# Editing a minibinder against a Haloarculaceae NUDIX domain-containing protein

Target sequence: MTASDSRPASGPGPIYDPESLRDSDDVPFHEDTETVDETTLDRLEAMDDMAPVGVTDEDDETLVMQVTETCDWKIPAASVGPDDDFAATARRWVETNAGVAVELTAVEGVWRFEARSADSDRTAERYFVVFAASPAESRNADGEAVDIGWFTDLPADAVAVPGTDLFFD

Starting 78-residue binder: PSIAHLLFLRLYNPLINLLVTLKSKDEDDDIDEEEIDELESKFFKFFKDDDFSEFFDDDELKKLIKAFIKFFERLRKR

Backbone model:
Amino acid sequence: MTASDSRPASGPGPIYDPESLRDSDDVPFHEDTETVDETTLDRLEAMDDMAPVGVTDEDDETLVMQVTETCDWKIPAASVGPDDDFAATARRWVETNAGVAVELTAVEGVWRFEARSADSDRTAERYFVVFAASPAESRNADGEAVDIGWFTDLPADAVAVPGTDLFFD
Amino acid sequence: PSIAHLLFLRLYNPLINLLVTLKSKDEDDDIDEEEIDELESKFFKFFKDDDFSEFFDDDELKKLIKAFIKFFERLRKR
Repeated sequence: MTASDSRPASGPGPIYDPESLRDSDDVPFHEDTETVDETTLDRLEAMDDMAPVGVTDEDDETLVMQVTETCDWKIPAASVGPDDDFAATARRWVETNAGVAVELTAVEGVWRFEARSADSDRTAERYFVVFAASPAESRNADGEAVDIGWFTDLPADAVAVPGTDLFFD
Repeated sequence: PSIAHLLFLRLYNPLINLLVTLKSKDEDDDIDEEEIDELESKFFKFFKDDDFSEFFDDDELKKLIKAFIKFFERLRKR
């Protein structure tokens, strides 16, 4: 090993197709299937894929957000467009919307959710690619318009995003 | 999580993006009324969609609407 390469490689590279991770030894691939009506299936087709991000600091506390005081806490989950890199989108989304610069450290898992129509042969799927990340600076950057918090234990009123349990005791 | 739960999760990001945009515009000395009207129109489109009433109860919706209306009032009073 050369000394010039002793630092860790940057975190995950670009991810455009979550199916490319199916055969990775290092990334769990989860699948769930549900039968739904045609309206629900149409809504799932119109939805974006998502990239949840567990941003964990040196004190083992993980970042959660809420839109307003009335909405329950959840980890950041970026919306990822059909041609977009999941990793780059996740990093930018957290920085823009939570006000925390981060470095992605790993892909923790992929969730594939498949909907099957109760009334036809139609199917649709959505992917959630879950990243681990660390703050690039000291945490406690000013948040944008949303509230942020840092917890070791998931708040009792939190909303579960796929992968949330990976980041809390 | 169920497919219904995933659909619920998708509603958060447009609201977050709108709030971030509104805070950015609140700091802009030269925002014009047309920009405010466009942002307000985007907000009302969220709440004409039957999806919100399916996933948020009436108390949550009232609080969300109140928070955004307060923000629009502040932008117009600058």

The site on this NUDIX domain-containing protein combines hydrophobic residues, including Leu44, Met47, Val67, Trp93 and Phe113, with polar ones such as Arg43, Ser79 and Asn97. The binder lays its first helix across this surface, with helices 3 and 4 touching alongside.

Every structure and outcome here is computed rather than measured. Each design adds binder edits to the running best, which is initially the starting binder.

## 1. p.Arg10His and p.Leu15Tyr

The binder bearing these edits is predicted to stick far worse than the running best. His10 keeps Arg10's packing on target Met47, reaches Asp48 and removes a like-charge pairing with Arg43. Tyr15 rests on target Val67, which Leu15 only grazes. Those changes look harmless, but binder Pro1 loses target Phe113 and binder Asp51 loses its salt bridge to Arg43, suggesting a less favorable seating.

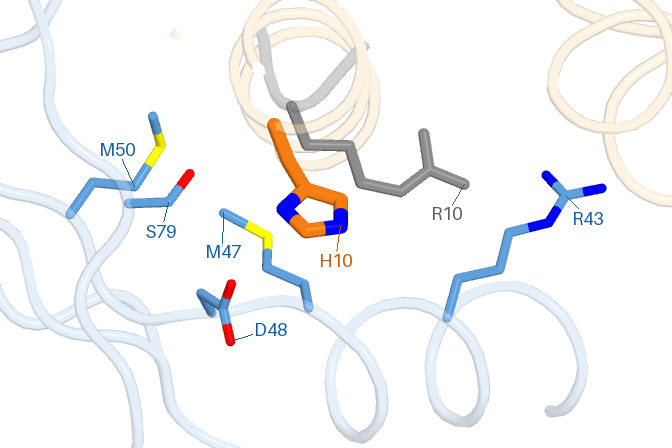
The p.Arg10His edit near target Arg43, Met47 and Asp48, with the old side chain gray, the new one orange and target residues blue. These views use one predicted model apiece and draw its polar contacts as dashes; the description keeps to bonds found in a majority of the models.

## 2. p.Ile16Gln and p.Glu60Asp

These edits weaken predicted binding. Ile16 sits against target Val67, Trp93 and Asn97, and Gln16 loses Asn97. Position 60, in helix 4, has no stable target contact either way. The likelier cost is putting a polar amide into a largely hydrophobic patch.

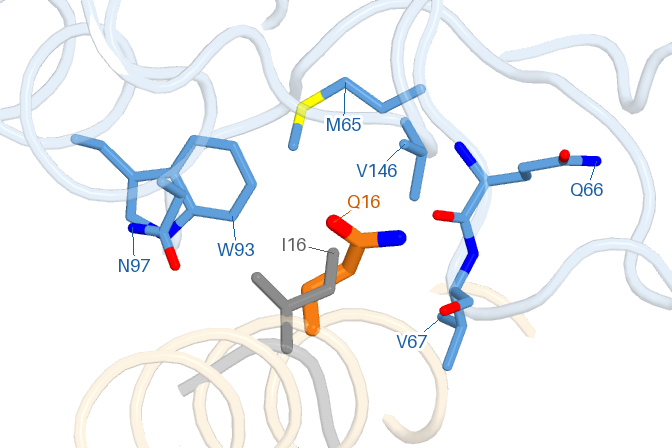
The p.Ile16Gln edit beside target Val67, Trp93 and Asn97.

## 3. p.Asn13Leu and p.Glu60Gln

For this pair, the predicted binding call is much weaker than the running best, with no reliable placement of the binder. Asn13 hydrogen-bonds to target Ser79 and the Ala77 backbone while leaning on Trp93. Leucine's side chain cannot make those bonds, making it a stronger suspect than the edit at non-contacting Glu60.

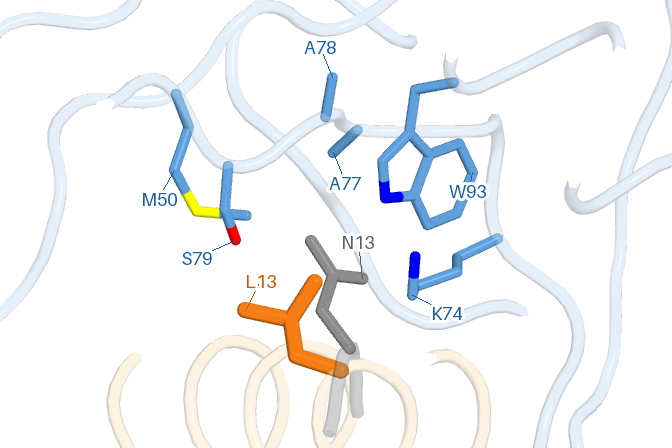
The p.Asn13Leu variant laid onto the earlier pose, near target Ala77, Ser79 and Trp93.

## 4. p.Leu19Tyr and p.Lys23Ile

With these edits, predicted binding goes down sharply, and the pose is uncertain. In the running best, Leu19 nestles against target Val67 and Val146, while Lys23 lies on Ala145. Tyrosine may fit poorly against the valines, and isoleucine lacks lysine's reach and charge. Either could be responsible.

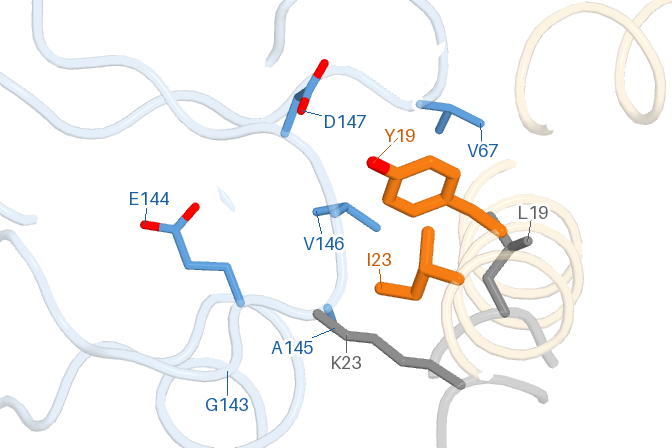
The p.Leu19Tyr and p.Lys23Ile edits near target Val67, Ala145 and Val146.

## 5. p.Leu9Ile and p.Phe55His

Computed against the running best, this pair is positive for binding. Ile9 keeps Leu9's contact with target Val161 and adds Met50, so its different branching may fill that hydrophobic space better. Position 55, in helix 3, makes no lasting target contact, though an indirect contribution is possible. Target Arg43 swaps its salt bridges with binder Asp51 and Glu54 for one with Asp49. Both edits are carried forward.

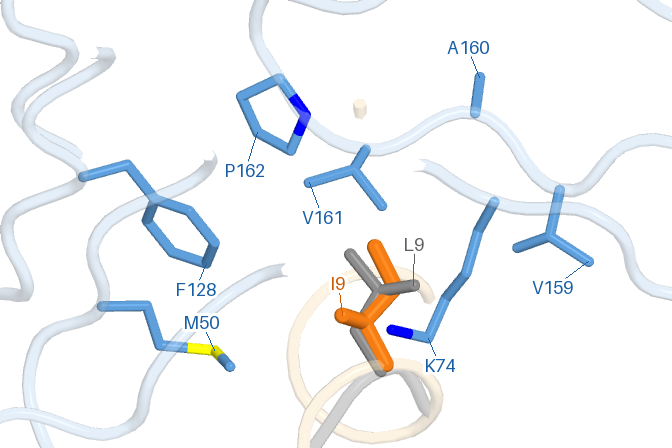
The p.Leu9Ile edit beside target Met50 and Val161.

## 6. p.Lys23Met and p.Asp51Gly

Think of these edits as a large downgrade to predicted binding. In the running best, Lys23 now hydrogen-bonds to the backbone of target Gly143 and packs against Gly143 and Ala145, whereas Met23 merely brushes Ala145. Gly51 removes a like-charge pairing with target Asp37, but glycine may loosen helix 3. Binder Asp49 also loses its bridge to target Arg43.

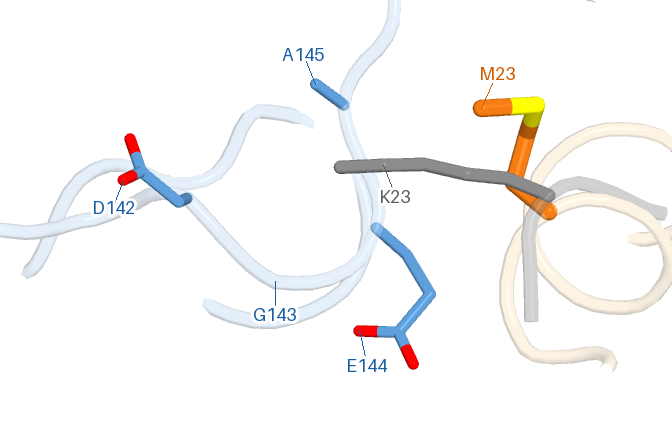
The p.Lys23Met edit near target Gly143 and Ala145.

## 7. p.Pro1Ser and p.His5Asn

The binder bearing this pair is expected to hold on far less well than the running best. Ser1 trades proline's packing on target Phe113 for a hydrogen bond to Glu34, and Asn5 preserves His5's bond to the Ala160 backbone. Binder Ser2 gains hydrogen bonds and takes over Phe113, so the contacts don't readily explain so large a drop.

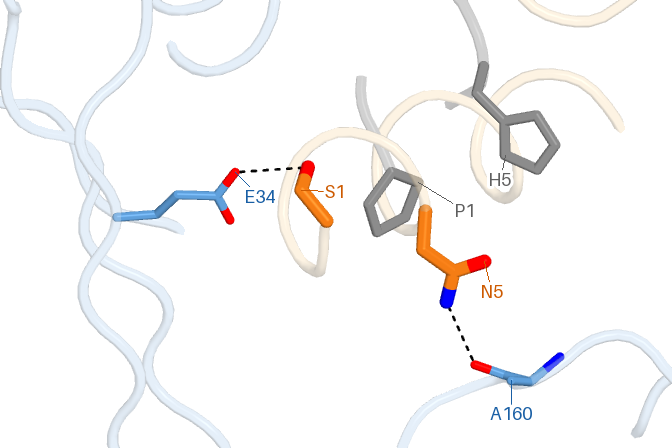
The p.Pro1Ser and p.His5Asn edits near target Glu34 and Ala160, with the old binder laid onto the new pose.

## 8. p.His5Asn and p.Leu19Phe

These edits greatly weaken predicted binding, leaving no trustworthy pose. They alter both the histidine bonded to target Ala160 and the leucine against Val67 and Val146. Each position has already featured in a steep loss, but always with another edit, so blame remains unassigned.

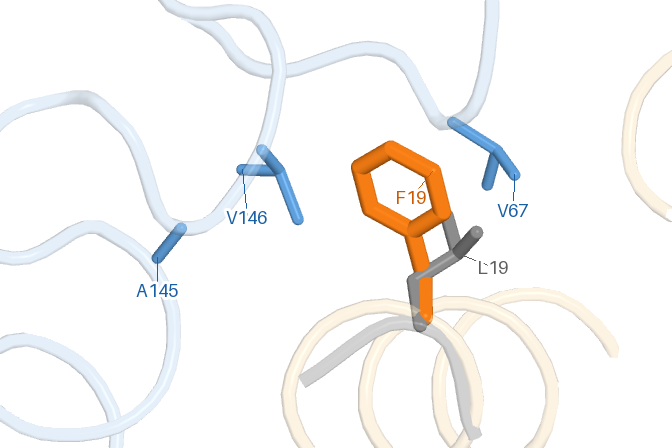
The p.Leu19Phe edit beside target Val67 and Val146.

## 9. p.Pro1Ser and p.Lys23Met

The predicted call for this pair is far weaker binding than the running best. Ser1 again exchanges target Phe113 for Glu34. Met23 keeps Ala145 but cannot replace lysine's hydrogen bond to Gly143, and binder Ile16 slips off target Val67. Every replacement of Lys23 has accompanied a large loss, suggesting that this target loop prefers a long, charged hydrogen-bond donor.

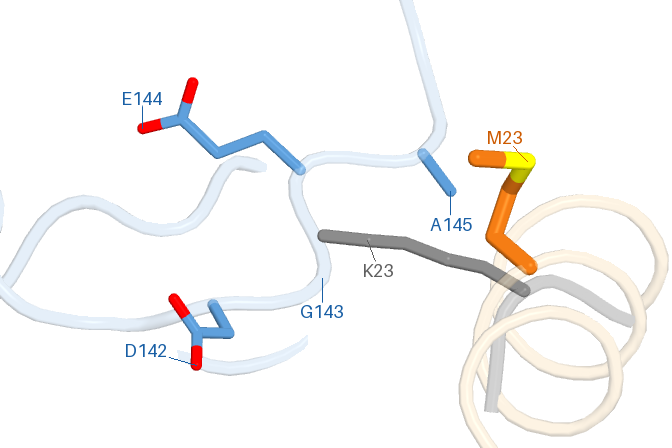
The p.Lys23Met edit alongside target Gly143, Glu144 and Ala145.

## 10. p.Phe8Tyr and p.Val20Asn

Here, modelled binding goes down. Tyr8 lies on target Val159 just as Phe8 does, and Asn20 replaces valine's packing on Asn97 with a hydrogen bond. Binder Asp51 and Glu54 regain their bridges to target Arg43, while other contacts with Cys71 and Asp72 disappear. The new hydrogen bond may not repay the cost of stripping water from both amides.

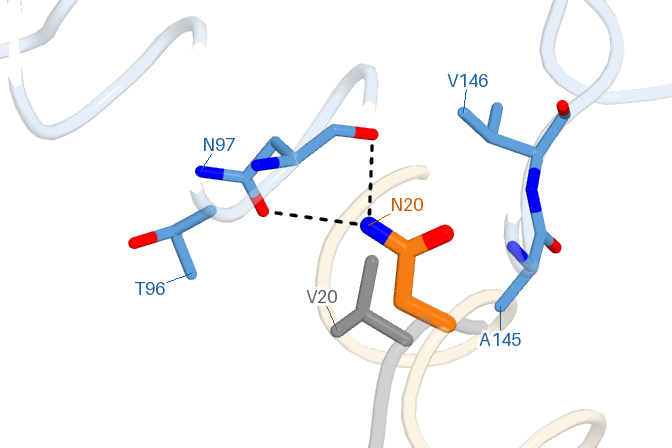
The p.Val20Asn edit near target Thr96 and Asn97.

## 11. p.Asn13Ser and p.Arg74Glu

Computed against the running best, these edits are strongly negative for binding, and the binder cannot be confidently placed. Serine may be too short to span target Ala77 and Ser79 as Asn13 does. Binder Arg74, in helix 4, bonds to the target's Val67 backbone and forms a salt bridge with Glu69, which glutamate would tend to repel. Both edits are plausible causes.

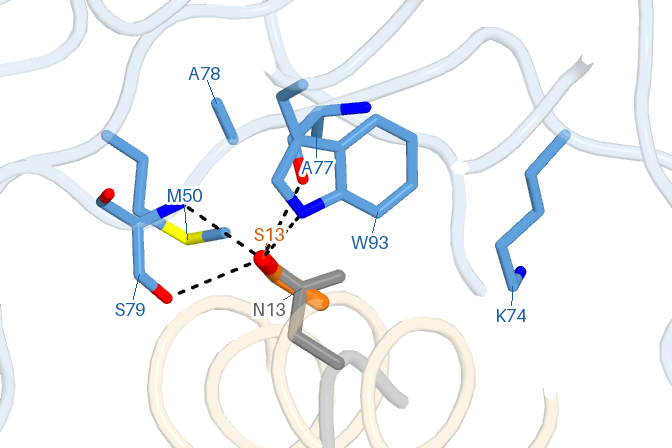
The p.Asn13Ser edit near target Ala77, Ser79 and Trp93.

## 12. p.Arg10Asp and p.Val20Ile

Think of this pair as roughly neutral for predicted binding. Asp10 still touches target Met47 despite the charge reversal, and the larger Ile20 keeps Asn97 while adding Ala145. However, binder His5 loses its hydrogen bond to target Ala160, and binder Asp49 its bridge to Arg43. Gains and losses may cancel, and neither edit is kept.

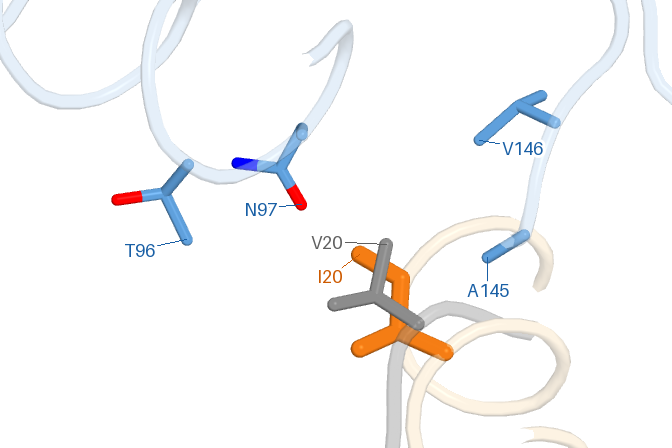
The p.Val20Ile edit beside target Asn97 and Ala145.

## 13. p.Lys45His and p.Phe46Tyr

The binder bearing these edits is predicted to stick worse than the running best. Both original helix 2 residues only skim target Arg43, whereas His45 hydrogen-bonds to it and Tyr46 packs against it. Meanwhile, binder Lys63 loses target Cys71, and binder Phe68 loses Val67 and Thr68. The closer fit at helix 2 may come at helix 4's expense.

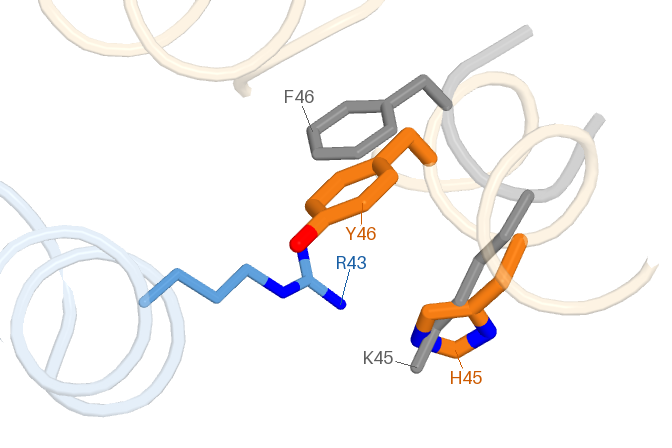
The p.Lys45His and p.Phe46Tyr edits beside target Arg43.

## 14. p.Ile9Tyr and p.Ile16Asn

These edits severely weaken predicted binding, and no dependable pose emerges. Tyrosine may be too bulky for Ile9's place against target Met50 and Val161. Ile16 currently contacts target Met65, Val67, Trp93 and Asn97, a mostly nonpolar setting that probably suits asparagine poorly, as it seemed to suit glutamine.

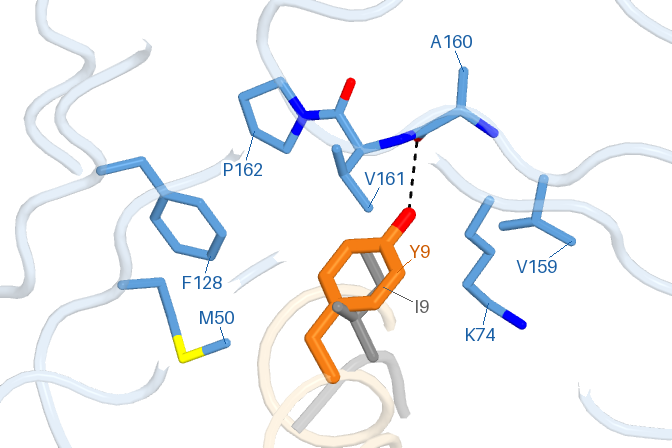
The p.Ile9Tyr edit near target Met50 and Val161.

## 15. p.Phe8Lys and p.Glu27Lys

For this pair, the predicted binding call is improved relative to the running best. Glu27 has no persistent target contact, but Lys27 forms a salt bridge with target Glu144. Binder Lys23 now bridges to target Asp147 and hydrogen-bonds to the Ala145 backbone. Lys8 gives up phenylalanine's packing on target Val159 and just grazes Asp72. Added positive charge plausibly suits this acidic surface, though the edits' shares are unknown. Both are carried forward.

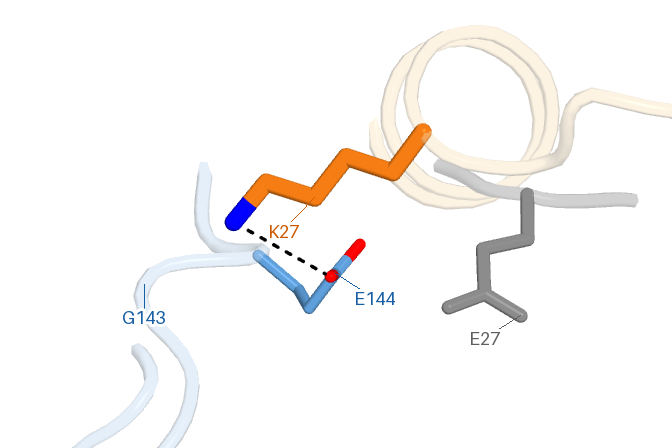
The p.Glu27Lys edit near target Gly143 and Glu144, with the old binder laid onto the new pose.

## 16. p.Leu19Phe and p.Asp50Met

With these edits, expected binding drops. Phe19 keeps leucine's partners, target Val67 and Val146, so a ring can fit. Binder Met50 loses aspartate's faint contact with target Arg43. Binder Lys8 and Tyr12 gain polar contacts with target Asp72, but binder Lys23 loses its bridge to Asp147, perhaps because the ring shifts the helix.

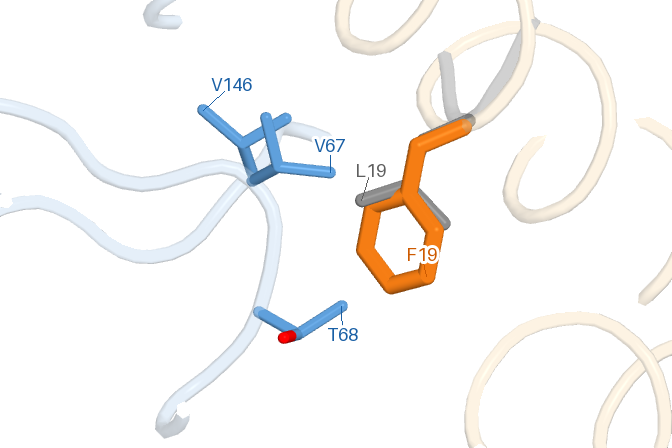
The p.Leu19Phe edit beside target Val67, Thr68 and Val146.

## 17. p.Arg10Asn and p.Asn13Ser

Computed against the running best, this pair is heavily negative for binding. Asn10 keeps target Met47 and adds Met50. Ser13 hydrogen-bonds to target Ser79 and Trp93 but misses the Ala77 backbone, while binder Leu15 and Ile16 lose target Val67 and Met65, respectively. All replacements of Asn13 accompany large losses, which points toward that edit without isolating it.

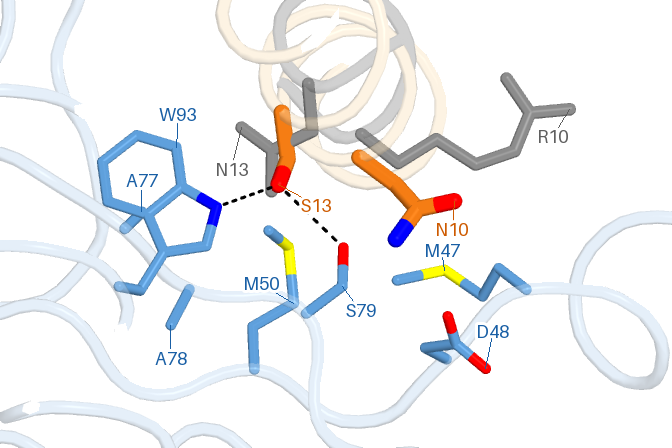
The p.Asn13Ser and p.Arg10Asn edits near target Met47, Met50, Ala77, Ser79 and Trp93.

## The overall best and what the target wants

Design 15 is the overall best, carrying p.Phe8Lys, p.Leu9Ile, p.Glu27Lys and p.Phe55His. It is predicted to bind far better than the start, with a confidently modelled interface.

Final sequence: PSIAHLLKIRLYNPLINLLVTLKSKDKDDDIDEEEIDELESKFFKFFKDDDFSEHFDDDELKKLIKAFIKFFERLRKR

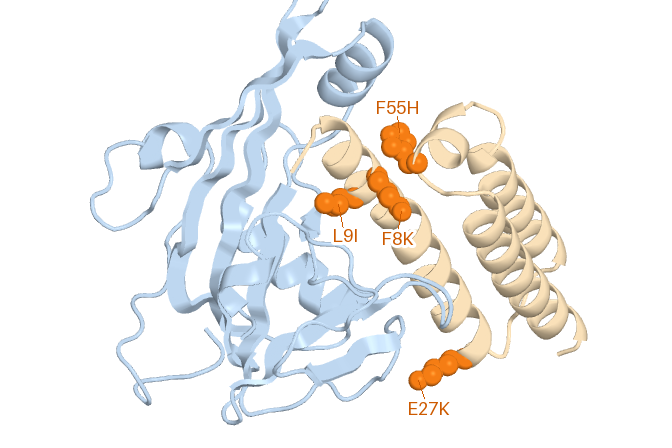
The whole final complex, with the target pale blue, the binder pale orange and side chains that differ from the start as orange spheres.

Since the edits came in pairs, individual preferences are inferences. The predictions favor an interface carried by helix 1, with aliphatic side chains along its contact face: Ile9 against target Met50 and Val161, Ile16 against Met65, Val67 and Trp93, Leu19 against Val67 and Val146, and valine or isoleucine at position 20 against Asn97. Binder Ile3, Leu6 and Leu7, never edited, cover the patch around target Leu44 and Phe113.

They also favor specific polar partners: binder Asn13 for target Ala77 and Ser79, and lysines at binder positions 23 and 27 for Asp147 and Glu144. Pro1, His5 and Arg74 look worth keeping, on less direct evidence.

The changes to avoid, by these predictions, are aromatic rings at binder positions 9 and 19, polar amides at 16 and 20, leucine or serine at 13, and hydrophobic replacements at 23. Extra contacts with target Arg43 are a poor guide, since several designs gain them and still lose predicted affinity.